Side-chain swaps in a minibinder against a clostridial RNA 2',3'-cyclic phosphodiesterase

The target is an RNA 2',3'-cyclic phosphodiesterase from Clostridia, or possibly one domain of it.

Target sequence: MGKTMRLFWAINLPDTIKERLWKIQNQLQGTGADAKWVERENLHLTIHFLGEVEIALINNLVAAAQRVLLTQKTFSVQLGGLGVFPDPRRPRVLWTGVTGGGDELREIHRLVSEAMVPFGIPLPGRPFSPHLTLARLRSPRKVPELMVQVRELGDACTHLGTVQVASVDLMQSELTRGGPIYTLMAQIRLKGR

The starting design is a 93-residue minibinder: RRAVIIPLDGESPSAPDPFFDELRRMVRDAGDPRLSSYDVEEILQDAAEIVHSEFGDDVDVYVQRGDKRLRIDGDVNPETIAEFYGLPVEVRR

Computed backbone of the complex, before any changes:
Amino acid sequence: MGKTMRLFWAINLPDTIKERLWKIQNQLQGTGADAKWVERENLHLTIHFLGEVEIALINNLVAAAQRVLLTQKTFSVQLGGLGVFPDPRRPRVLWTGVTGGGDELREIHRLVSEAMVPFGIPLPGRPFSPHLTLARLRSPRKVPELMVQVRELGDACTHLGTVQVASVDLMQSELTRGGPIYTLMAQIRLKGR
Amino acid sequence: RRAVIIPLDGESPSAPDPFFDELRRMVRDAGDPRLSSYDVEEILQDAAEIVHSEFGDDVDVYVQRGDKRLRIDGDVNPETIAEFYGLPVEVRR
Repeated sequence: MGKTMRLFWAINLPDTIKERLWKIQNQLQGTGADAKWVERENLHLTIHFLGEVEIALINNLVAAAQRVLLTQKTFSVQLGGLGVFPDPRRPRVLWTGVTGGGDELREIHRLVSEAMVPFGIPLPGRPFSPHLTLARLRSPRKVPELMVQVRELGDACTHLGTVQVASVDLMQSELTRGGPIYTLMAQIRLKGR
Repeated sequence: RRAVIIPLDGESPSAPDPFFDELRRMVRDAGDPRLSSYDVEEILQDAAEIVHSEFGDDVDVYVQRGDKRLRIDGDVNPETIAEFYGLPVEVRR
């Protein structure tokens, strides 16, 4: 058995969007909720999580993704709103939504996930629900206080910005005691307009 | 190696245990169909980290549903996770 890496395909964000999201995270952290907040540098839109993948396969995975994305053009994604899953009484995941560009993201997700099947990574069994994770709650501590702020900020944050999607990136996730460290492994550039 | 097993189904023990009650809720929440595979894996890793913080890093961590077990403190396979939660897995034909 060869060595593996924990990999995922993602859309990375410009610093200006990361800064806006980070400010929202800081305001919500003031509630004292017991949550793991996605680090500012790690904020991203996940396209397809691959799990542990043998290192020897990476070049072939990248080539396959490049082939299926060859004719895909750049597009815009609009971010806005705040929500939680599964529900506001007992939230687990806090997110901002995709209010525009969702169909393009779904097409990217379809093409990439299909390209991964020959490598033993099956098509996802879940519908693709594009969202940008901000935090994961670890307990119900301070949830009522958190949810008051989520509702108030959500009403104020209906438009958090537009992301020009110019690439689909293969990322490594390495778990450390300080949280995950993401490393860019490959960048599949989309076709300019 | 020592193991901690988090039961996905069934009732908690009659005596309250807030530590294990929350872990059980975390792994139950990971079954929400609106979550991406990435969200699910991260939630399970969070649960494993909580167990490791309490019992040390030399403990294997599992979720159990009936007679099936999913190891959550090691390698992650999206197909295995989907099968464990009873979600459909599509394979390109």

The target's site spans several strands and neighboring loops. It is rich in positive side chains, including Arg6, Lys36, Arg92, Arg126 and Arg136. Among these lie the polar pairs His44/Thr46 and His131/Thr133, and nonpolar surfaces at Phe49, Phe85 and Val93. The binder meets the site with three helices and their adjoining loops.

Nothing here is measured in a lab: the structures and the outcomes are both computed predictions. Each round applies one or more swaps to the working design, meaning the best design so far, and compares the variant with it.

Round 1. Swap in D32W and the design ends up a far weaker predicted binder. In a binder loop, Asp32 rests against the target's Pro86 and hydrogen-bonds through its backbone to Arg126. The tryptophan variant cannot be placed reliably on the target, perhaps because its large ring does not fit beside this loop. Asp32 stays.

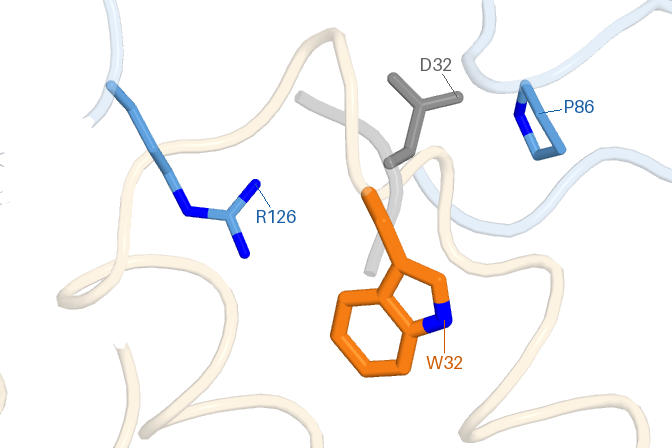
D32W laid onto the earlier design's pose, with the old side chain gray, the new one orange, and target Pro86 and Arg126 blue. Only one of the repeated predictions is pictured each time, with dashes for its possible hydrogen bonds; the text counts only contacts that most of the models share.

Round 2. The binder is modified through D39Y, and its predicted affinity falls sharply. Asp39, on binder helix 2, hydrogen-bonds to the target's His131 and Thr133. With tyrosine, no dependable binding arrangement emerges. A long aromatic side chain probably cannot reproduce the bonds of a short carboxylate in the same space, and the swap is dropped.

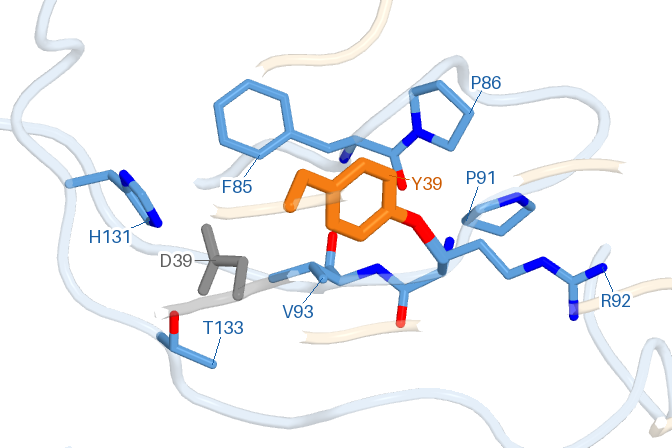
D39Y among target residues including Val93, His131 and Thr133.

Round 3. The R25E variant is compared with the working design, and its predicted binding is judged about equivalent. Arg25, on binder helix 1, lies against the target's Arg90, close to the like charges of both Arg90 and Arg92. Glutamate removes that repulsion but only grazes the two arginines, so any electrostatic gain may be offset by lost contact. Arg25 remains.

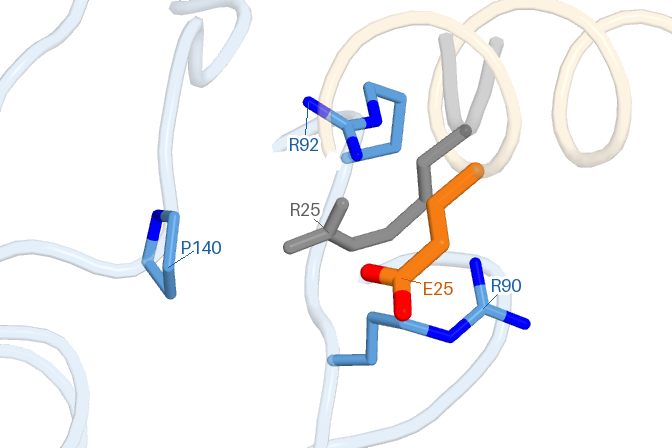
R25E near target Arg90, Arg92 and Pro140.

Round 4. Computed assessment of S37A+D75P places it above the working design. On binder helix 2, Ala37 settles against the target's Phe49, which serine hardly reaches. In a binder loop, Pro75 keeps the contact with the target's Glu52 without aspartate's repelling charge, and binder Asn77 gains a hydrogen bond to the Glu52 backbone. Binder Asp32 and Tyr38 lose their packing against target Pro86 and Thr46, respectively. Either swap could account for the gain, and both are carried forward.

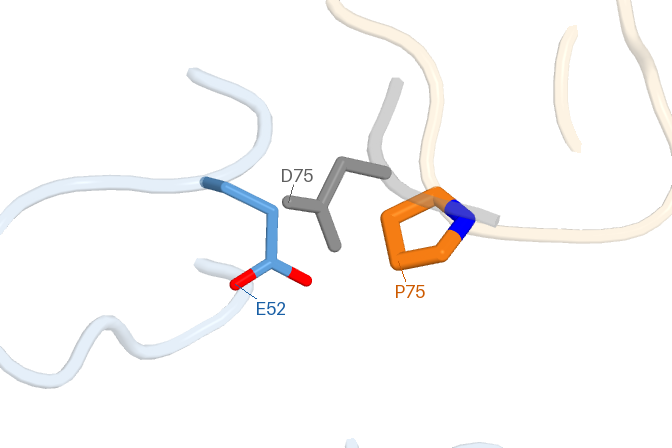
D75P beside target Glu52.

Round 5. Y38W+E42Y likely disfavors complex formation. On binder helix 2, Trp38 keeps tyrosine's contacts with the target's Phe8, Phe49 and Tyr182, and trades His44 for Ser173. Binder Tyr42 lies against target Arg136 and Leu175 but cannot make glutamate's salt bridges to Arg6 and Arg136. Contacts also shift elsewhere, with the binder losing its hold on target Glu52. The missing salt bridges are a plausible cause, though the swaps are not separated. Neither is kept.

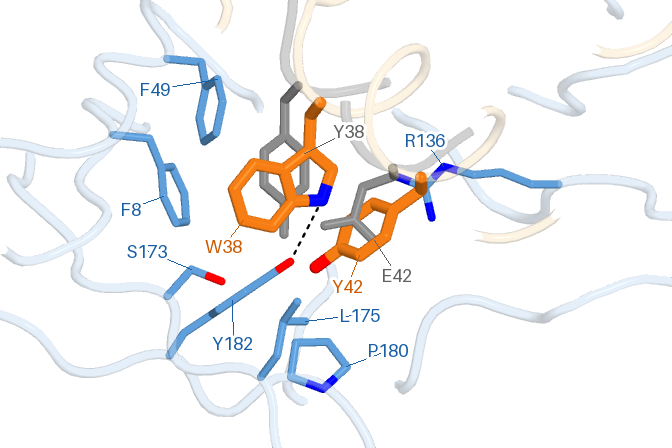
Y38W+E42Y with target residues including Phe8, Phe49, Arg136 and Tyr182.

Round 6. In models of the complex, the R34D variant binds far less favorably than the working design. The binder's loop residue Arg34 lies on the target's Phe85 and hydrogen-bonds to the backbone of Pro86. The variant has no trustworthy placement. Aspartate lacks both arginine's reach and its hydrogen-bond donors, which may explain the loss. Arg34 is retained.

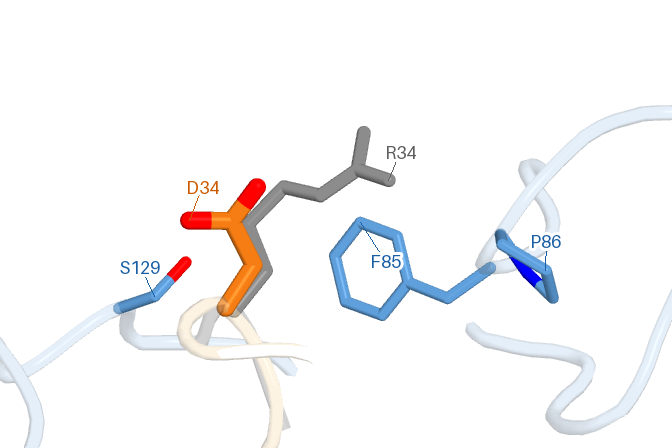
R34D laid onto the earlier design's pose, near target Phe85, Pro86 and Ser129.

Round 7. Swap in V40A and the design ends up a stronger predicted binder. At this position on binder helix 2, both valine and alanine only brush the target's Arg126. The changes lie elsewhere: binder Leu35 gains a backbone hydrogen bond to Arg126, and binder Asp39 meets target Val93, while some packing against target Phe49, Phe85 and Pro86 is lost. The smaller side chain may let its neighbors seat differently. V40A joins the working design.

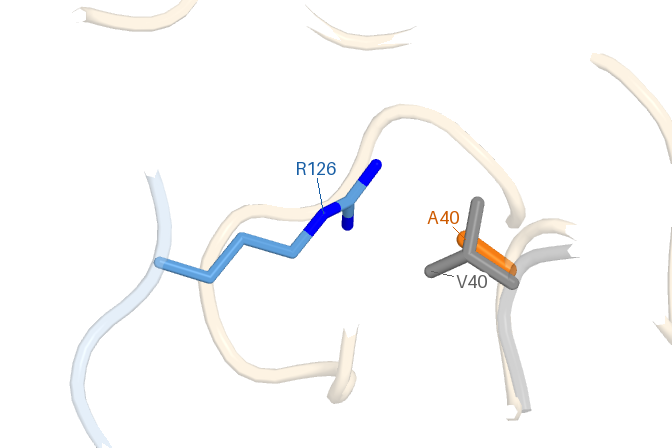
V40A beside target Arg126.

Round 8. With D29R as the modification, the binder's computed affinity drops steeply. Asp29, on binder helix 1, sits against the target's Arg92 and forms a salt bridge with it. The arginine variant finds no convincing position on the target, probably because an attraction has become a repulsion. Asp29 stays.

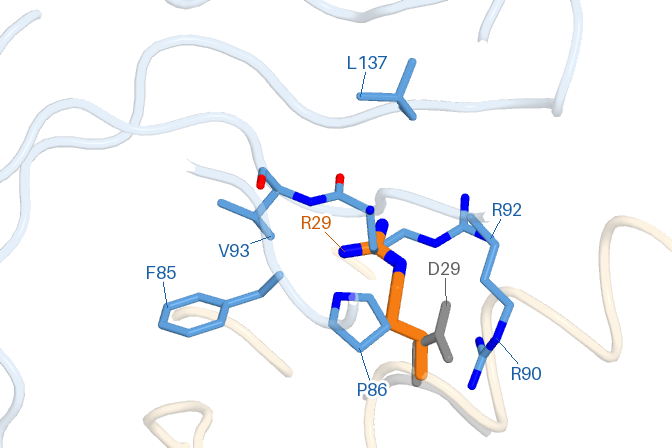
D29R laid onto the earlier design's pose, with target residues including Pro86, Arg90 and Arg92.

Round 9. The A30D+E42K variant is weighed against the working design, and its predicted binding is judged far worse. Ala30, on binder helix 1, hydrogen-bonds through its backbone to target Arg126, while Glu42 on helix 2 pairs with target Arg6 and Arg136. The new complex is too uncertain to read contacts from. Lysine between two arginines is a natural suspect, but A30D may also contribute. Both swaps are discarded.

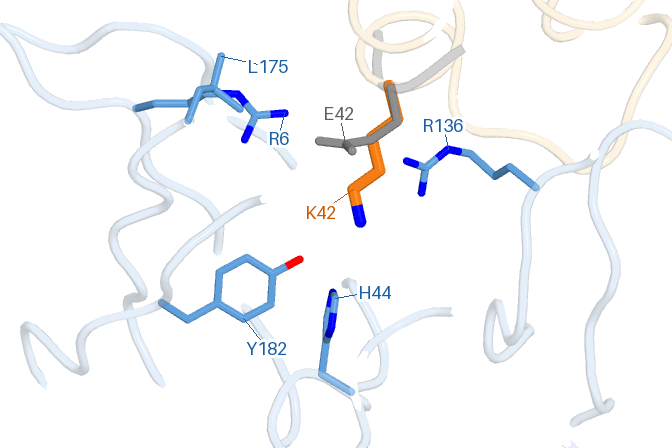
E42K laid onto the earlier design's pose, with target residues including Arg6 and Arg136.

Round 10. Prediction places R34K+D39L below the working design. In the binder loop, Lys34 scarcely reaches the target's Pro86, against which arginine rests. On helix 2, Leu39 still touches target Val93, His131 and Thr133, but cannot hydrogen-bond to the last two. Binder Glu42 also loses its salt bridge to target Arg6. Together with round 2, this suggests that filling the space at position 39 does not replace polar bonding, although R34K may share the blame. Neither swap is kept.

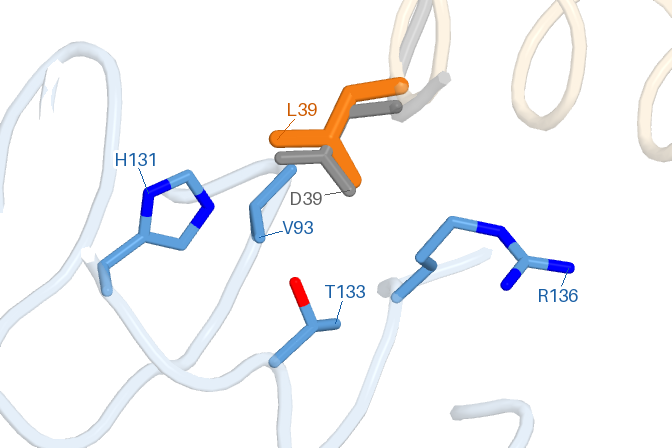
D39L with target Val93, His131, Thr133 and Arg136.

Round 11. P78F is predicted to strongly disfavor complex formation. Pro78, on binder helix 3, nestles against the target's Phe49 and Leu50. Phenylalanine leaves that patch and merely skims target Arg126. Helix 2 gains some packing, but binder Ala30 and Leu87 lose their contacts with Arg126, and binder Asn77 loses its bond to target Glu52. The compact proline ring seems to help seat this side of the binder, and it stays.

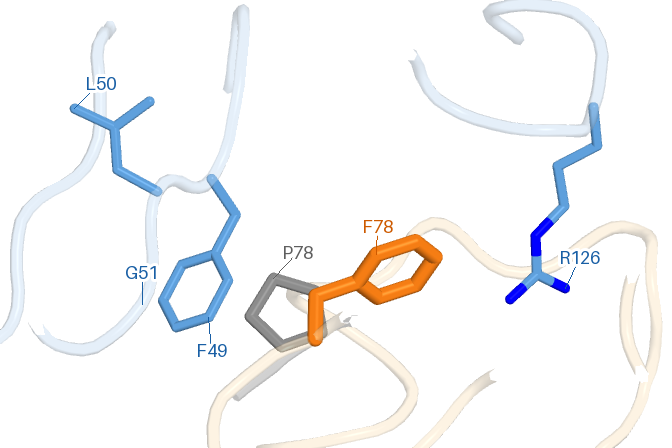
P78F with target Phe49, Leu50, Gly51 and Arg126.

Round 12. In the modelled complex, the M26Q variant binds much less favorably than the working design. Met26, on binder helix 1, lies against the target's Arg92, and with glutamine no reliable bound structure is obtained. The two side chains are similar in size, so methionine's nonpolar character probably matters: arginine offers a hydrocarbon stem to pack against as well as a charge. Met26 is retained.

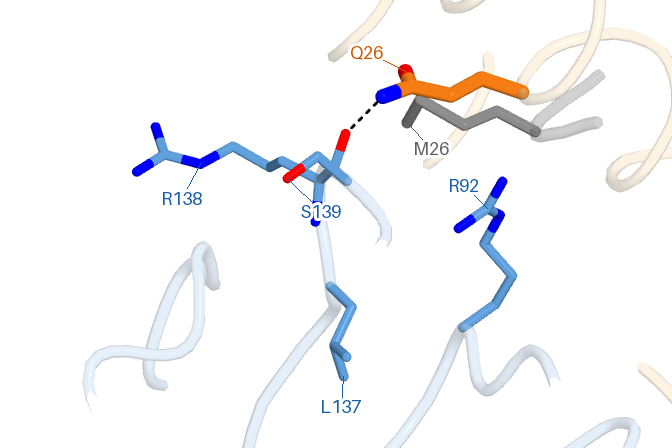
M26Q near target Arg92, Leu137, Arg138 and Ser139.

Round 13. Swap in Y38E and the design is expected to bind more strongly. Tyr38, on binder helix 2, contacts the target's His44 and Phe49 and hydrogen-bonds to Tyr182. Glutamate gives up that bond, forms new ones to target His44 and Thr46, and lies against Thr46 and Phe49. A carboxylate appears to suit this histidine and threonine pair, much as binder Asp39 suits the other. Y38E is carried forward.

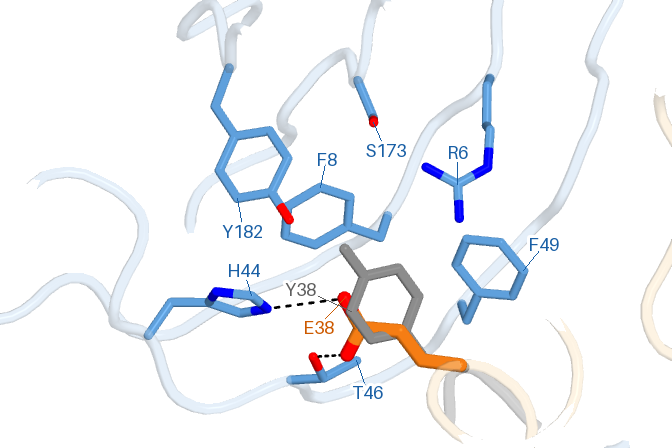
Y38E among target residues including His44, Thr46, Phe49 and Tyr182.

Round 14. The binder is altered through N77I, and its predicted affinity falls. Asn77, in a binder loop, hydrogen-bonds to the backbone of the target's Glu52. Isoleucine has no polar side-chain group to do so and makes no lasting contact in exchange. That unreplaced bond is the likely cost, and Asn77 stays.

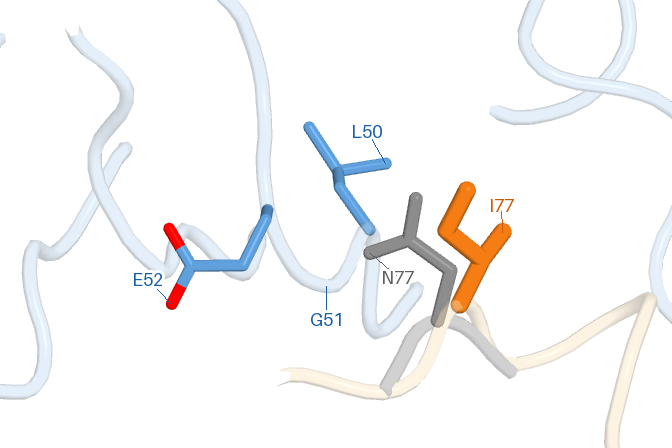
N77I beside target Leu50, Gly51 and Glu52.

Round 15. Set against the working design, the I50A variant is judged about equal in predicted binding. Ile50, on binder helix 2, leans on the target's Arg138, whereas alanine makes no persistent contact. Binder Glu22 now touches Arg138, binder Glu90 gains a backbone hydrogen bond with target Leu123, and binder Arg25 nears the like charge of target Arg92. The isoleucine contact seems either minor or compensated. The swap is not adopted.

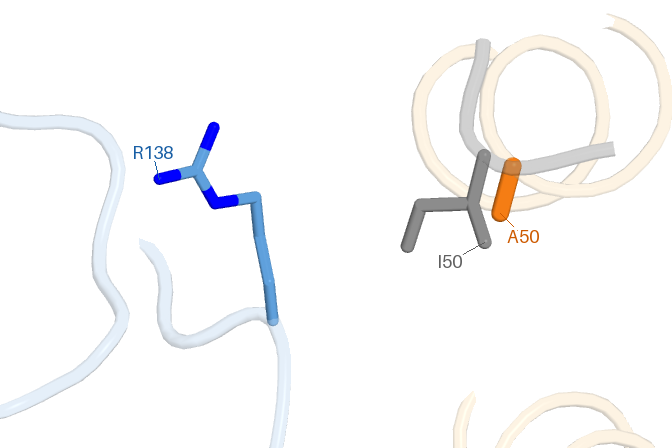
I50A beside target Arg138.

Round 16. Modelling D32V against the target puts it level with the working design. Valine preserves this binder loop's backbone hydrogen bond to target Arg126 and picks up packing against target Pro86, which binder Arg34 loses. The aspartate's charge thus looks dispensable, and tryptophan's cost in round 1 is more likely a matter of bulk. With no clear gain, Asp32 remains.

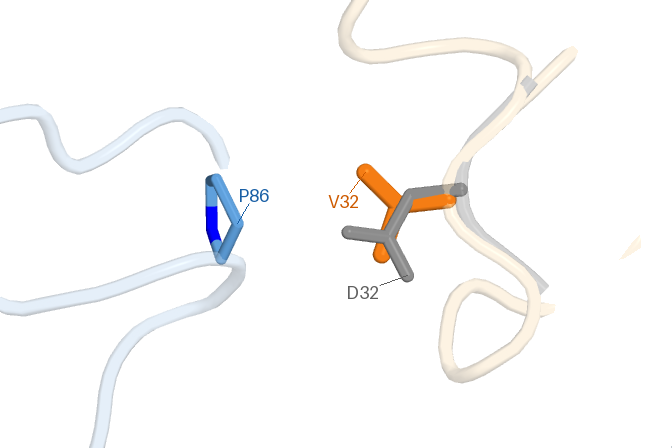
D32V beside target Pro86.

Round 17. L87D likely leaves complex formation about unchanged. The binder's loop residue Leu87 rests against the target's Arg126, and aspartate keeps that contact while adding a salt bridge. The contacts alone do not explain the lack of improvement, though the cost of taking both charges away from water may cancel their attraction. Leu87 is kept.

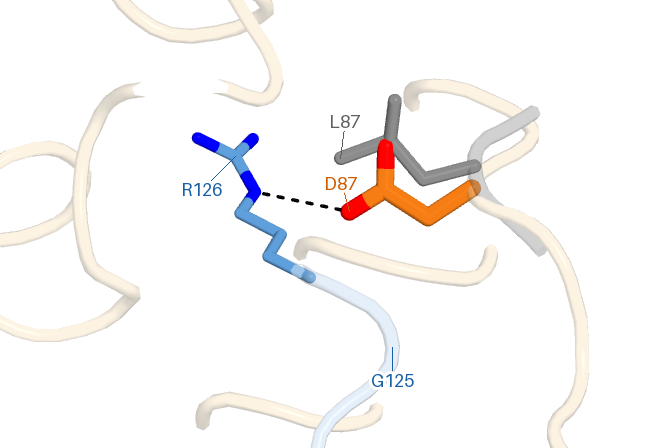
L87D with target Gly125 and Arg126.

The best design overall is the working design from round 13, which carries S37A+Y38E+V40A+D75P. It is predicted to bind far better than the start, and its interface is modelled with confidence.

Final sequence: RRAVIIPLDGESPSAPDPFFDELRRMVRDAGDPRLSAEDAEEILQDAAEIVHSEFGDDVDVYVQRGDKRLRIDGPVNPETIAEFYGLPVEVRR

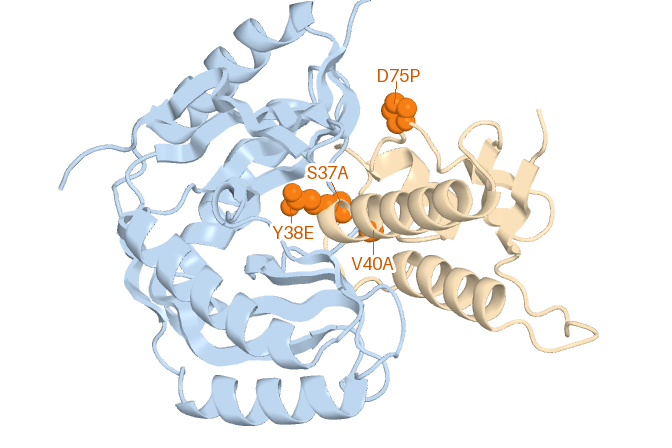
The whole final complex, with the target pale blue, the binder pale orange, and the side chains that differ from the start as orange spheres.

The predictions favor a binder that presents an acidic helix 2 to this positive site. Binder Glu38 and Asp39 each engage a histidine and threonine pair on the target, and binder Glu42 bridges target Arg6 and Arg136, although position 42 is only ever changed alongside another. On helix 1, the favored partners for target Arg92 are an acid at position 29 and a nonpolar methionine at 26.

Around this core, the predictions favor a long hydrogen-bond donor at binder position 34, a polar asparagine at 77 and a compact proline at 78. Alanine is preferred to valine at 40, and Ala37 with Pro75 is preferred to the serine and aspartate they replace. Binder positions 25, 50 and 87 tolerate the swaps tried, as 32 tolerates valine, so an added salt bridge or a relieved repulsion does not by itself ensure better predicted binding. The changes to avoid, by these predictions, are large aromatic rings at 32, 39 and 78, charge reversal at 29, 34 and probably 42, a polar amide at 26, and a nonpolar side chain at 77.